# Tuning a nanobody against a Parcubacteria Zn-dependent hydrolase

Target, a Zn-dependent hydrolase from the Parcubacteria group (possibly a single domain): MIVTWYGEGCFKFQNGETTLLTDLPDMSSGLTAPRGKVSVYVKTLTPWPTEDEHNNAEVMVIGAGEYDVQGVRIKGFELAEESSKNFFKTIYVVVWDDITIGLLGHVSSPVPPASLEHFEEIDVLVTPAGGDPFIDQKELIKLVKQLNPKIYIPSFYKINGLKRKSADAKEVLEALNGGSEKPEEKFVFKKKDLAEIKKTKVVTLKT

Starting nanobody: DVQLQASGGGSVQAGGSLRLSCVASQNISDFALLGWYRQVPGSQRERVALIFEGITEYAGSVEGRFTISRDNAKNSIYLQMNNLKPEDSAVYYCRAQGEDDYWGQGTQVTVSS

The target's site combines a nonpolar strand surface (L45, P47, F87) with loops bearing H106, D132, P133, F134 and the basic stretch K163, R164 and K165. The nanobody's CDR2 lies across the strands and loops, its CDR3 follows the basic stretch, and its framework residues Y37 and R47 meet D132.

All structures and binding outcomes here are computed, not measured. Numbering is sequential along each chain and follows no antibody scheme. Mutations are always in the nanobody, and each design is compared with its parent, the best design so far.

## CDR2 and the contacts around the target's D132

T56N changes a CDR2 threonine that only grazes the target's F87. Predicted binding is improved, and this design becomes the parent. The asparagine is just as peripheral, so the contacts do not explain the gain.

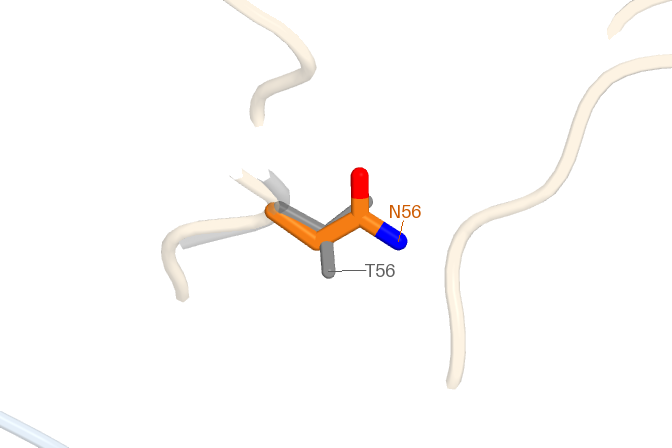
Close-up of T56N, with the old side chain gray and the new one orange; target residues are blue in these views, but none is near enough to appear here. Only one of the repeated predictions is pictured each time, with dashes for its possible hydrogen bonds; the text goes by what most predictions agree on, which may be fewer bonds.

R95Q and D100N remove charges from CDR3, where R95 forms a salt bridge with the target's D132 and D100 brushes its K165. The pair is predicted to bind worse. Neither new residue holds a steady contact, and although the nanobody's D101 gains a salt bridge with K165, its L33, Y37 and R47 lose interactions with D132 or P133. The lost R95 bridge is a plausible cause, but neither mutation is tested alone.

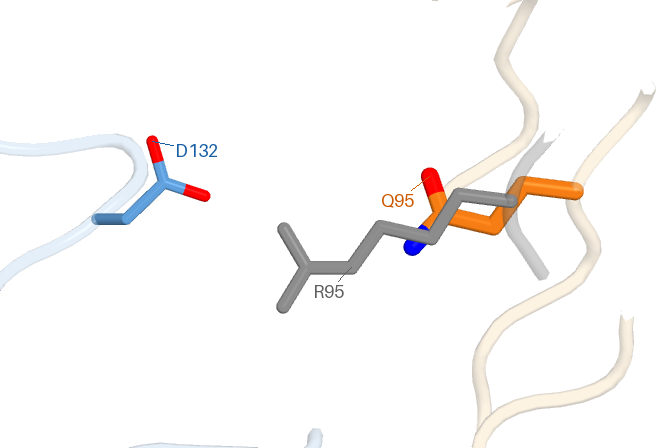
R95Q beside the target's D132.

E57D shortens a CDR2 glutamate that rests on the target's F87 and pairs with K89, while lying near the like-charged E82. The modelled interaction gets weaker. Aspartate keeps only the F87 contact, and the nanobody's R47 loses its salt bridge with D132. The shorter side chain probably cannot reach K89.

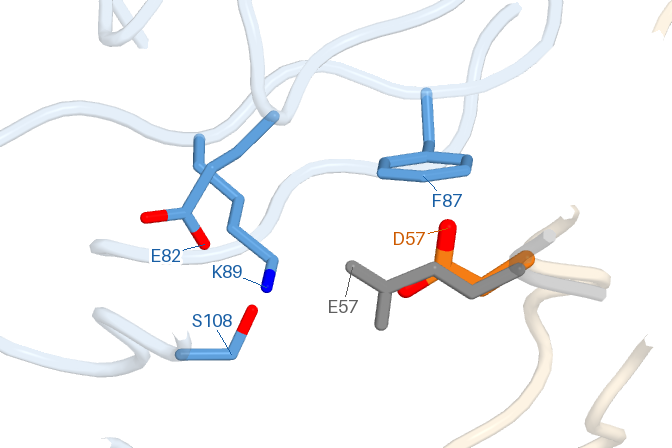
E57D with the target's E82, F87, K89 and S108.

## The middle of CDR2 and its surroundings

E53N replaces a glutamate that hydrogen-bonds to the target's H106, touches D26 and sits close to the acidic E8. Predicted binding is sharply reduced. Asparagine retains only the H106 bond. Removing an apparent repulsion is evidently not enough, and glutamate's length or charge may suit this spot in ways the contacts do not reveal.

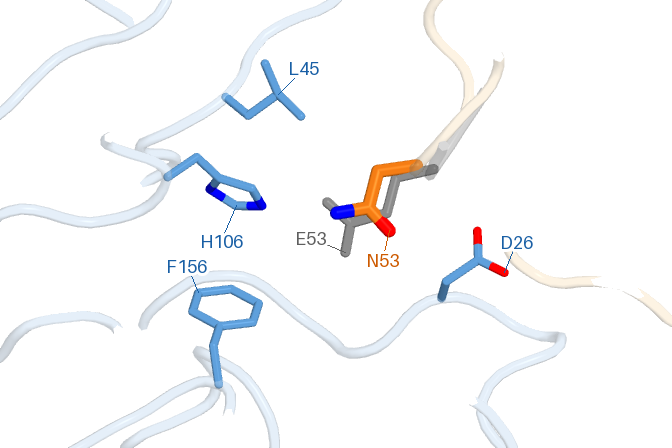
E53N among the target's D26, L45, H106 and F156.

F52L comes together with G98N. In CDR2, F52 lies against the target's P133, F134 and R164; in CDR3, G98 makes a backbone-to-backbone hydrogen bond with K165. This design is predicted to bind far worse. N98 preserves the backbone bond, but leucine misses R164, and the nanobody's Y37 loses its hydrogen bond to D132. Losing the broad aromatic face may matter, though this pair cannot settle that.

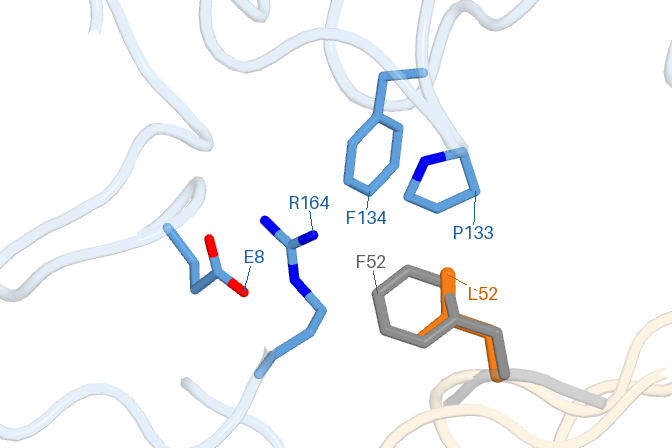
F52L with the target's E8, P133, F134 and R164.

L50V trims a CDR2 leucine at the fringe of the target's P133. Predicted binding is essentially unchanged, and the parent stays. Valine has no lasting target contact, while the nanobody's Y37 and Q97 pick up contacts with D132 and R164, respectively. The leucine's light touch seems to contribute little.

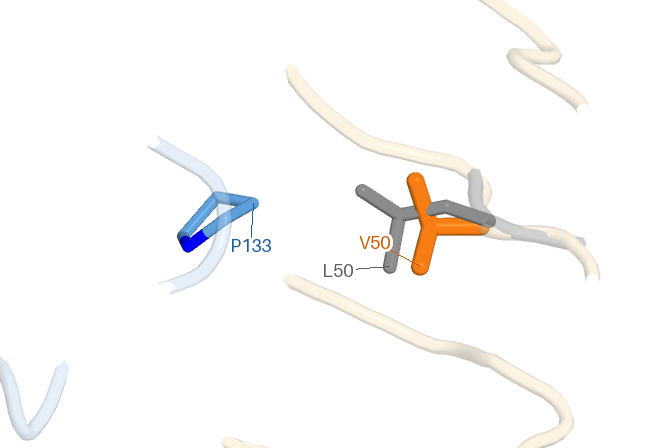
L50V near the target's P133.

F52Y adds a hydroxyl to the ring that meets the target's P133, F134 and R164, and E99D shortens a CDR3 residue lying against K163. The modelled interaction gets much weaker. Tyrosine keeps P133 and hydrogen-bonds to K89 but leaves F134 and R164, while D99 trades K163 for a backbone hydrogen bond with K165. The new polar bonds apparently fail to make up for lost packing, with either mutation possibly responsible.

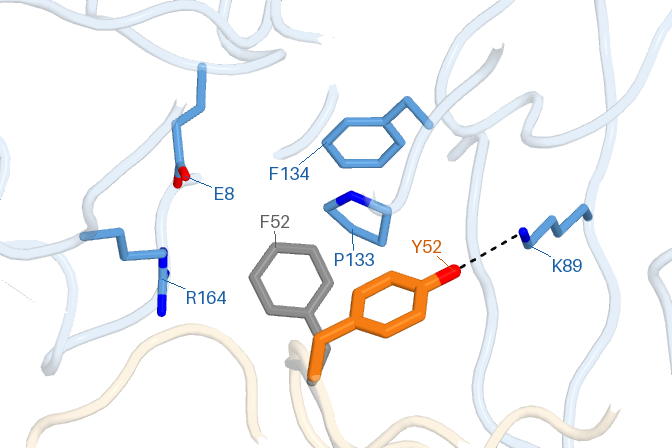
F52Y with the target's E8, K89, P133, F134 and R164.

A32W enlarges a CDR1 alanine touching the target's R164, while E53R reverses the charge that sits by E8, D26 and H106. Predicted binding falls steeply. R53 forms salt bridges with E8 and D26 and touches L45, but it loses the H106 bond and approaches the positive R164. W32 contacts R164, which the nanobody's F52 no longer does. Crowding or repulsion around R164 could outweigh the new salt bridges.

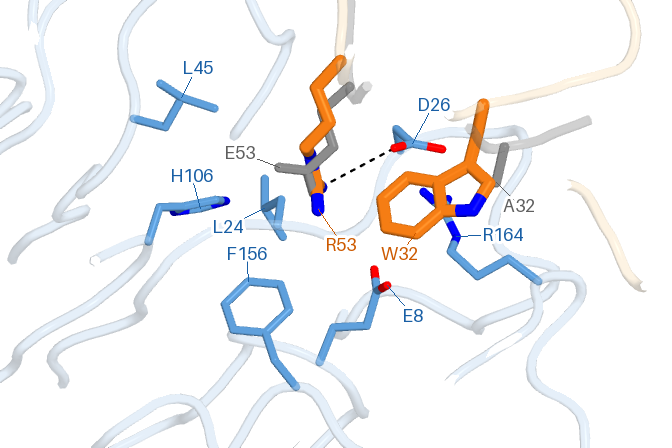
E53R and A32W amid target residues including E8, D26, L45, H106 and R164.

## CDR3 and the packing around the target's P133

G98Q adds a side chain to the glycine whose backbone bonds to the target's K165. The design is predicted to bind worse. That bond survives, but the nanobody's R47 no longer rests against P133. Glycine may permit a loop shape that larger residues strain, which would also fit the earlier design containing G98N.

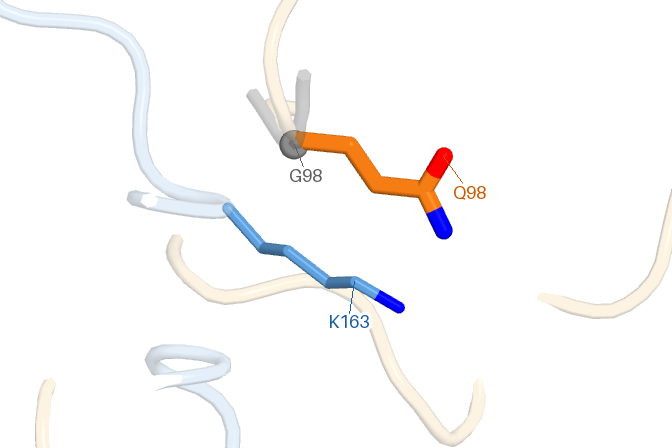
G98Q beside the target's K163.

F52L, now alone, removes the ring that spans the target's P133, F134 and R164. Predicted binding is greatly reduced. The model cannot place the nanobody with confidence, so there are no new contacts to interpret. This mutation is damaging even without G98N, suggesting that leucine cannot substitute for the flat ring.

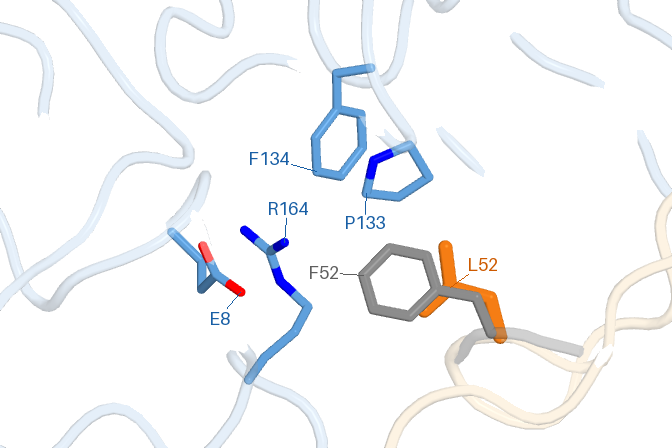
F52L with the target's E8, P133, F134 and R164.

L33F and L50P alter the leucines near the target's P133: L33 in CDR1 sits against it, and L50 only skims it. The result is predicted to bind far worse, and no reliable binding arrangement emerges. Phenylalanine could crowd P133, or proline could distort the start of CDR2, but their effects cannot be separated.

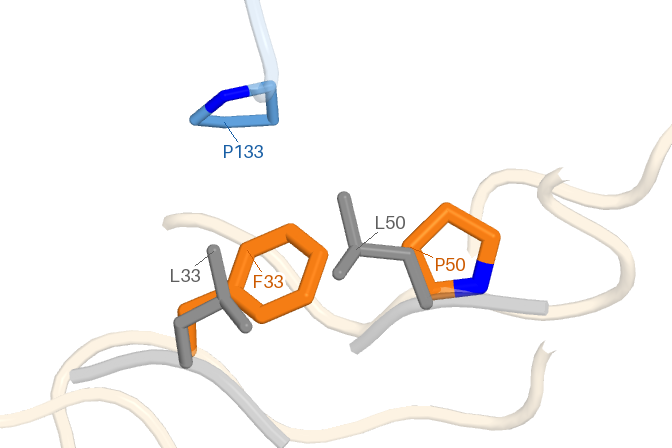
L33F and L50P around the target's P133.

D101S removes a CDR3 carboxylate that lies against the target's K165. The modelled interaction weakens greatly. Serine still touches K165, so the contacts alone do not account for the drop. Attraction between the aspartate and this basic loop may matter even without a steady salt bridge.

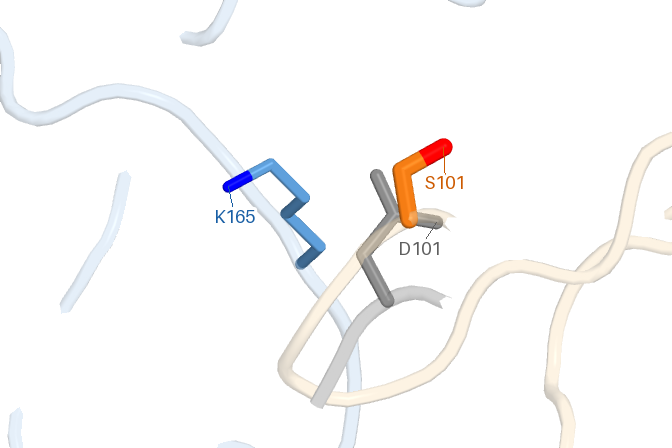
D101S next to the target's K165.

F52W puts a larger ring against the target's P133, F134 and R164. Predicted binding is reduced, though less severely than with leucine. Tryptophan keeps P133 and F134 and adds H106, but loses R164, and the nanobody's neighbouring E53 no longer nestles against D26. An aromatic face seems useful here, with phenylalanine the better fit.

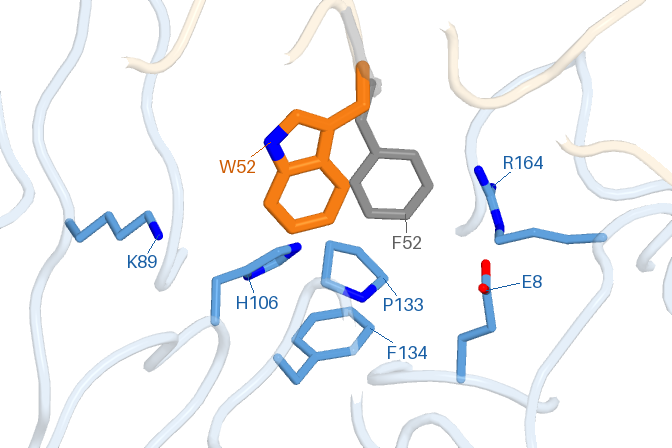
F52W with the target's E8, K89, H106, P133, F134 and R164.

Q97N shortens a CDR3 glutamine that touches the target's K165 and hydrogen-bonds to its backbone. This design is predicted to bind better and becomes the parent. Asparagine makes the same contacts. It may hold them with less flexibility to give up on binding, though the contacts offer no direct explanation.

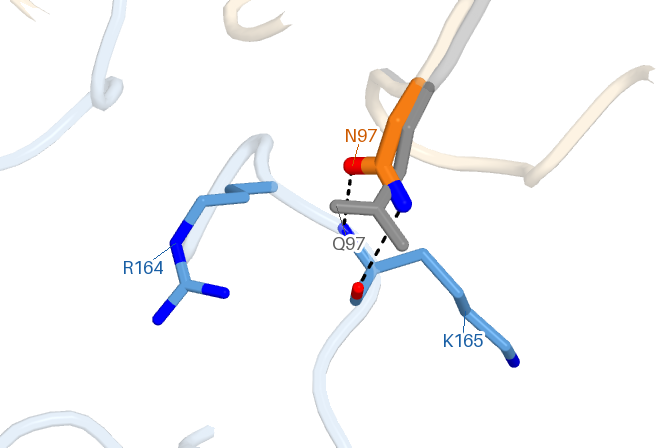
Q97N beside the target's R164 and K165.

## CDR2 across the strands and loops

I55V and E57M change the residues facing the target's strands. I55 touches L45, P47 and F87, while E57 contacts F87, bridges to K89 and lies near E82. The modelled interaction gets stronger, and both mutations are carried forward. Valine keeps P47 and F87, and methionine lies along L45, F87 and K89. The nanobody's R47 also gains a hydrogen bond to the backbone of S108.

A long, uncharged side chain at 57 plausibly suits this nonpolar surface and avoids repulsion from E82. Together with E57D, this suggests that reach matters more than the salt bridge, although valine's share of the gain is unknown.

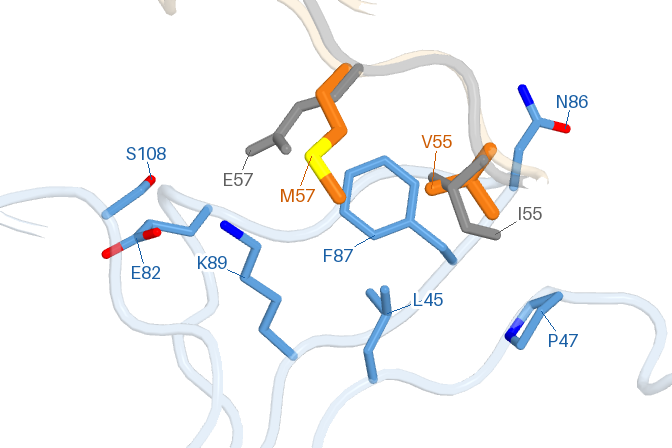
E57M and I55V with target residues including L45, P47, E82, F87 and K89.

F52Q places a polar side chain where the ring meets the target's P133, F134 and R164. Predicted binding is reduced. Glutamine retains only P133. Every replacement modelled with a clear pose loses R164, so phenylalanine's value may lie in spanning the whole patch.

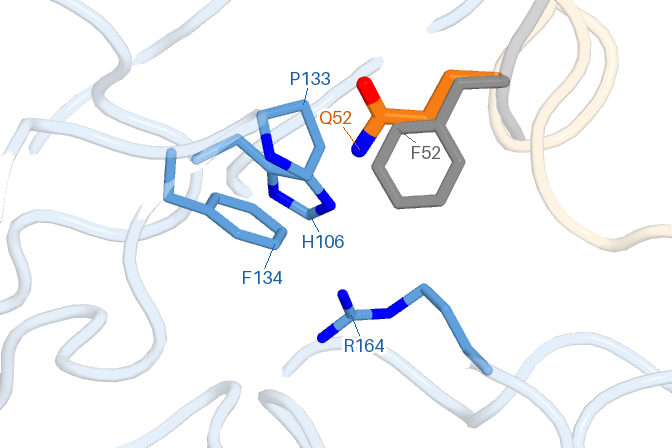
F52Q with the target's H106, P133, F134 and R164.

V55F enlarges the valine resting on the target's P47 and F87. Predicted binding stays about the same, so the parent is kept. Phenylalanine additionally reaches L45 and T46, but the nanobody's M57 loses K89. The extra packing may simply be offset by its neighbour's loss.

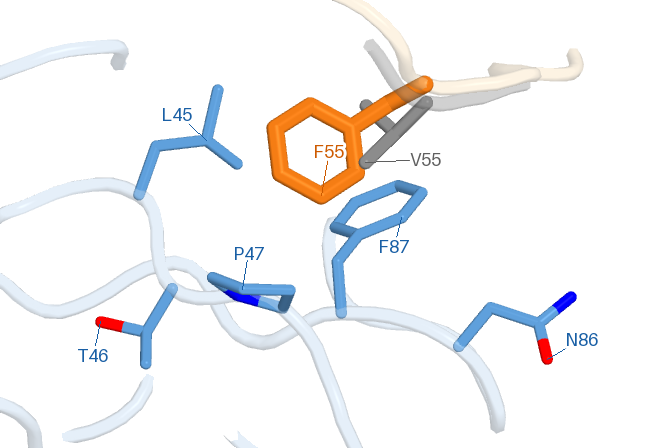
V55F against the target's L45, T46, P47, N86 and F87.

## What the target wants from a binder

The best design carries I55V, T56N, E57M and Q97N. It has a confidently modelled interface and is predicted to bind far better than the starting nanobody.

Final sequence: DVQLQASGGGSVQAGGSLRLSCVASQNISDFALLGWYRQVPGSQRERVALIFEGVNMYAGSVEGRFTISRDNAKNSIYLQMNNLKPEDSAVYYCRANGEDDYWGQGTQVTVSS

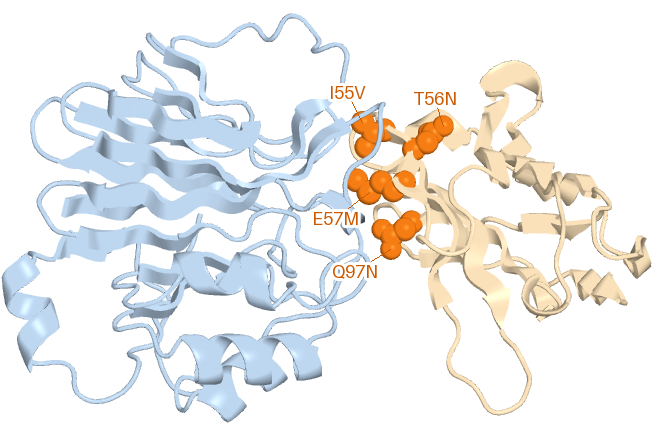
The final complex, with the target pale blue, the nanobody pale orange and side chains that differ from the start as orange spheres.

In CDR2, the predictions favor phenylalanine at 52 against the target's P133, F134 and R164, and glutamate at 53 beside H106 despite the acids nearby. The strand surface suits a nonpolar residue at 55, where size is forgiving, and a long one at 57, with methionine favored in combination with V55. Asparagine is preferred at 56 for reasons that remain unclear.

Along the target's basic loop, the predictions favor a short amide at 97, glycine at 98 and aspartate at 101. The nanobody's Y37, R47 and R95 surround the target's D132 and appear worth preserving, although none is mutated alone.

The predictions argue against replacing F52, E53, G98 or D101 with the residues tried, and against shortening 57 to aspartate. Bulkier residues at 32 and 33 and proline at 50 also warrant caution, though they appear only in paired mutations. New hydrogen bonds or salt bridges do not guarantee better predicted binding, particularly when existing packing is lost.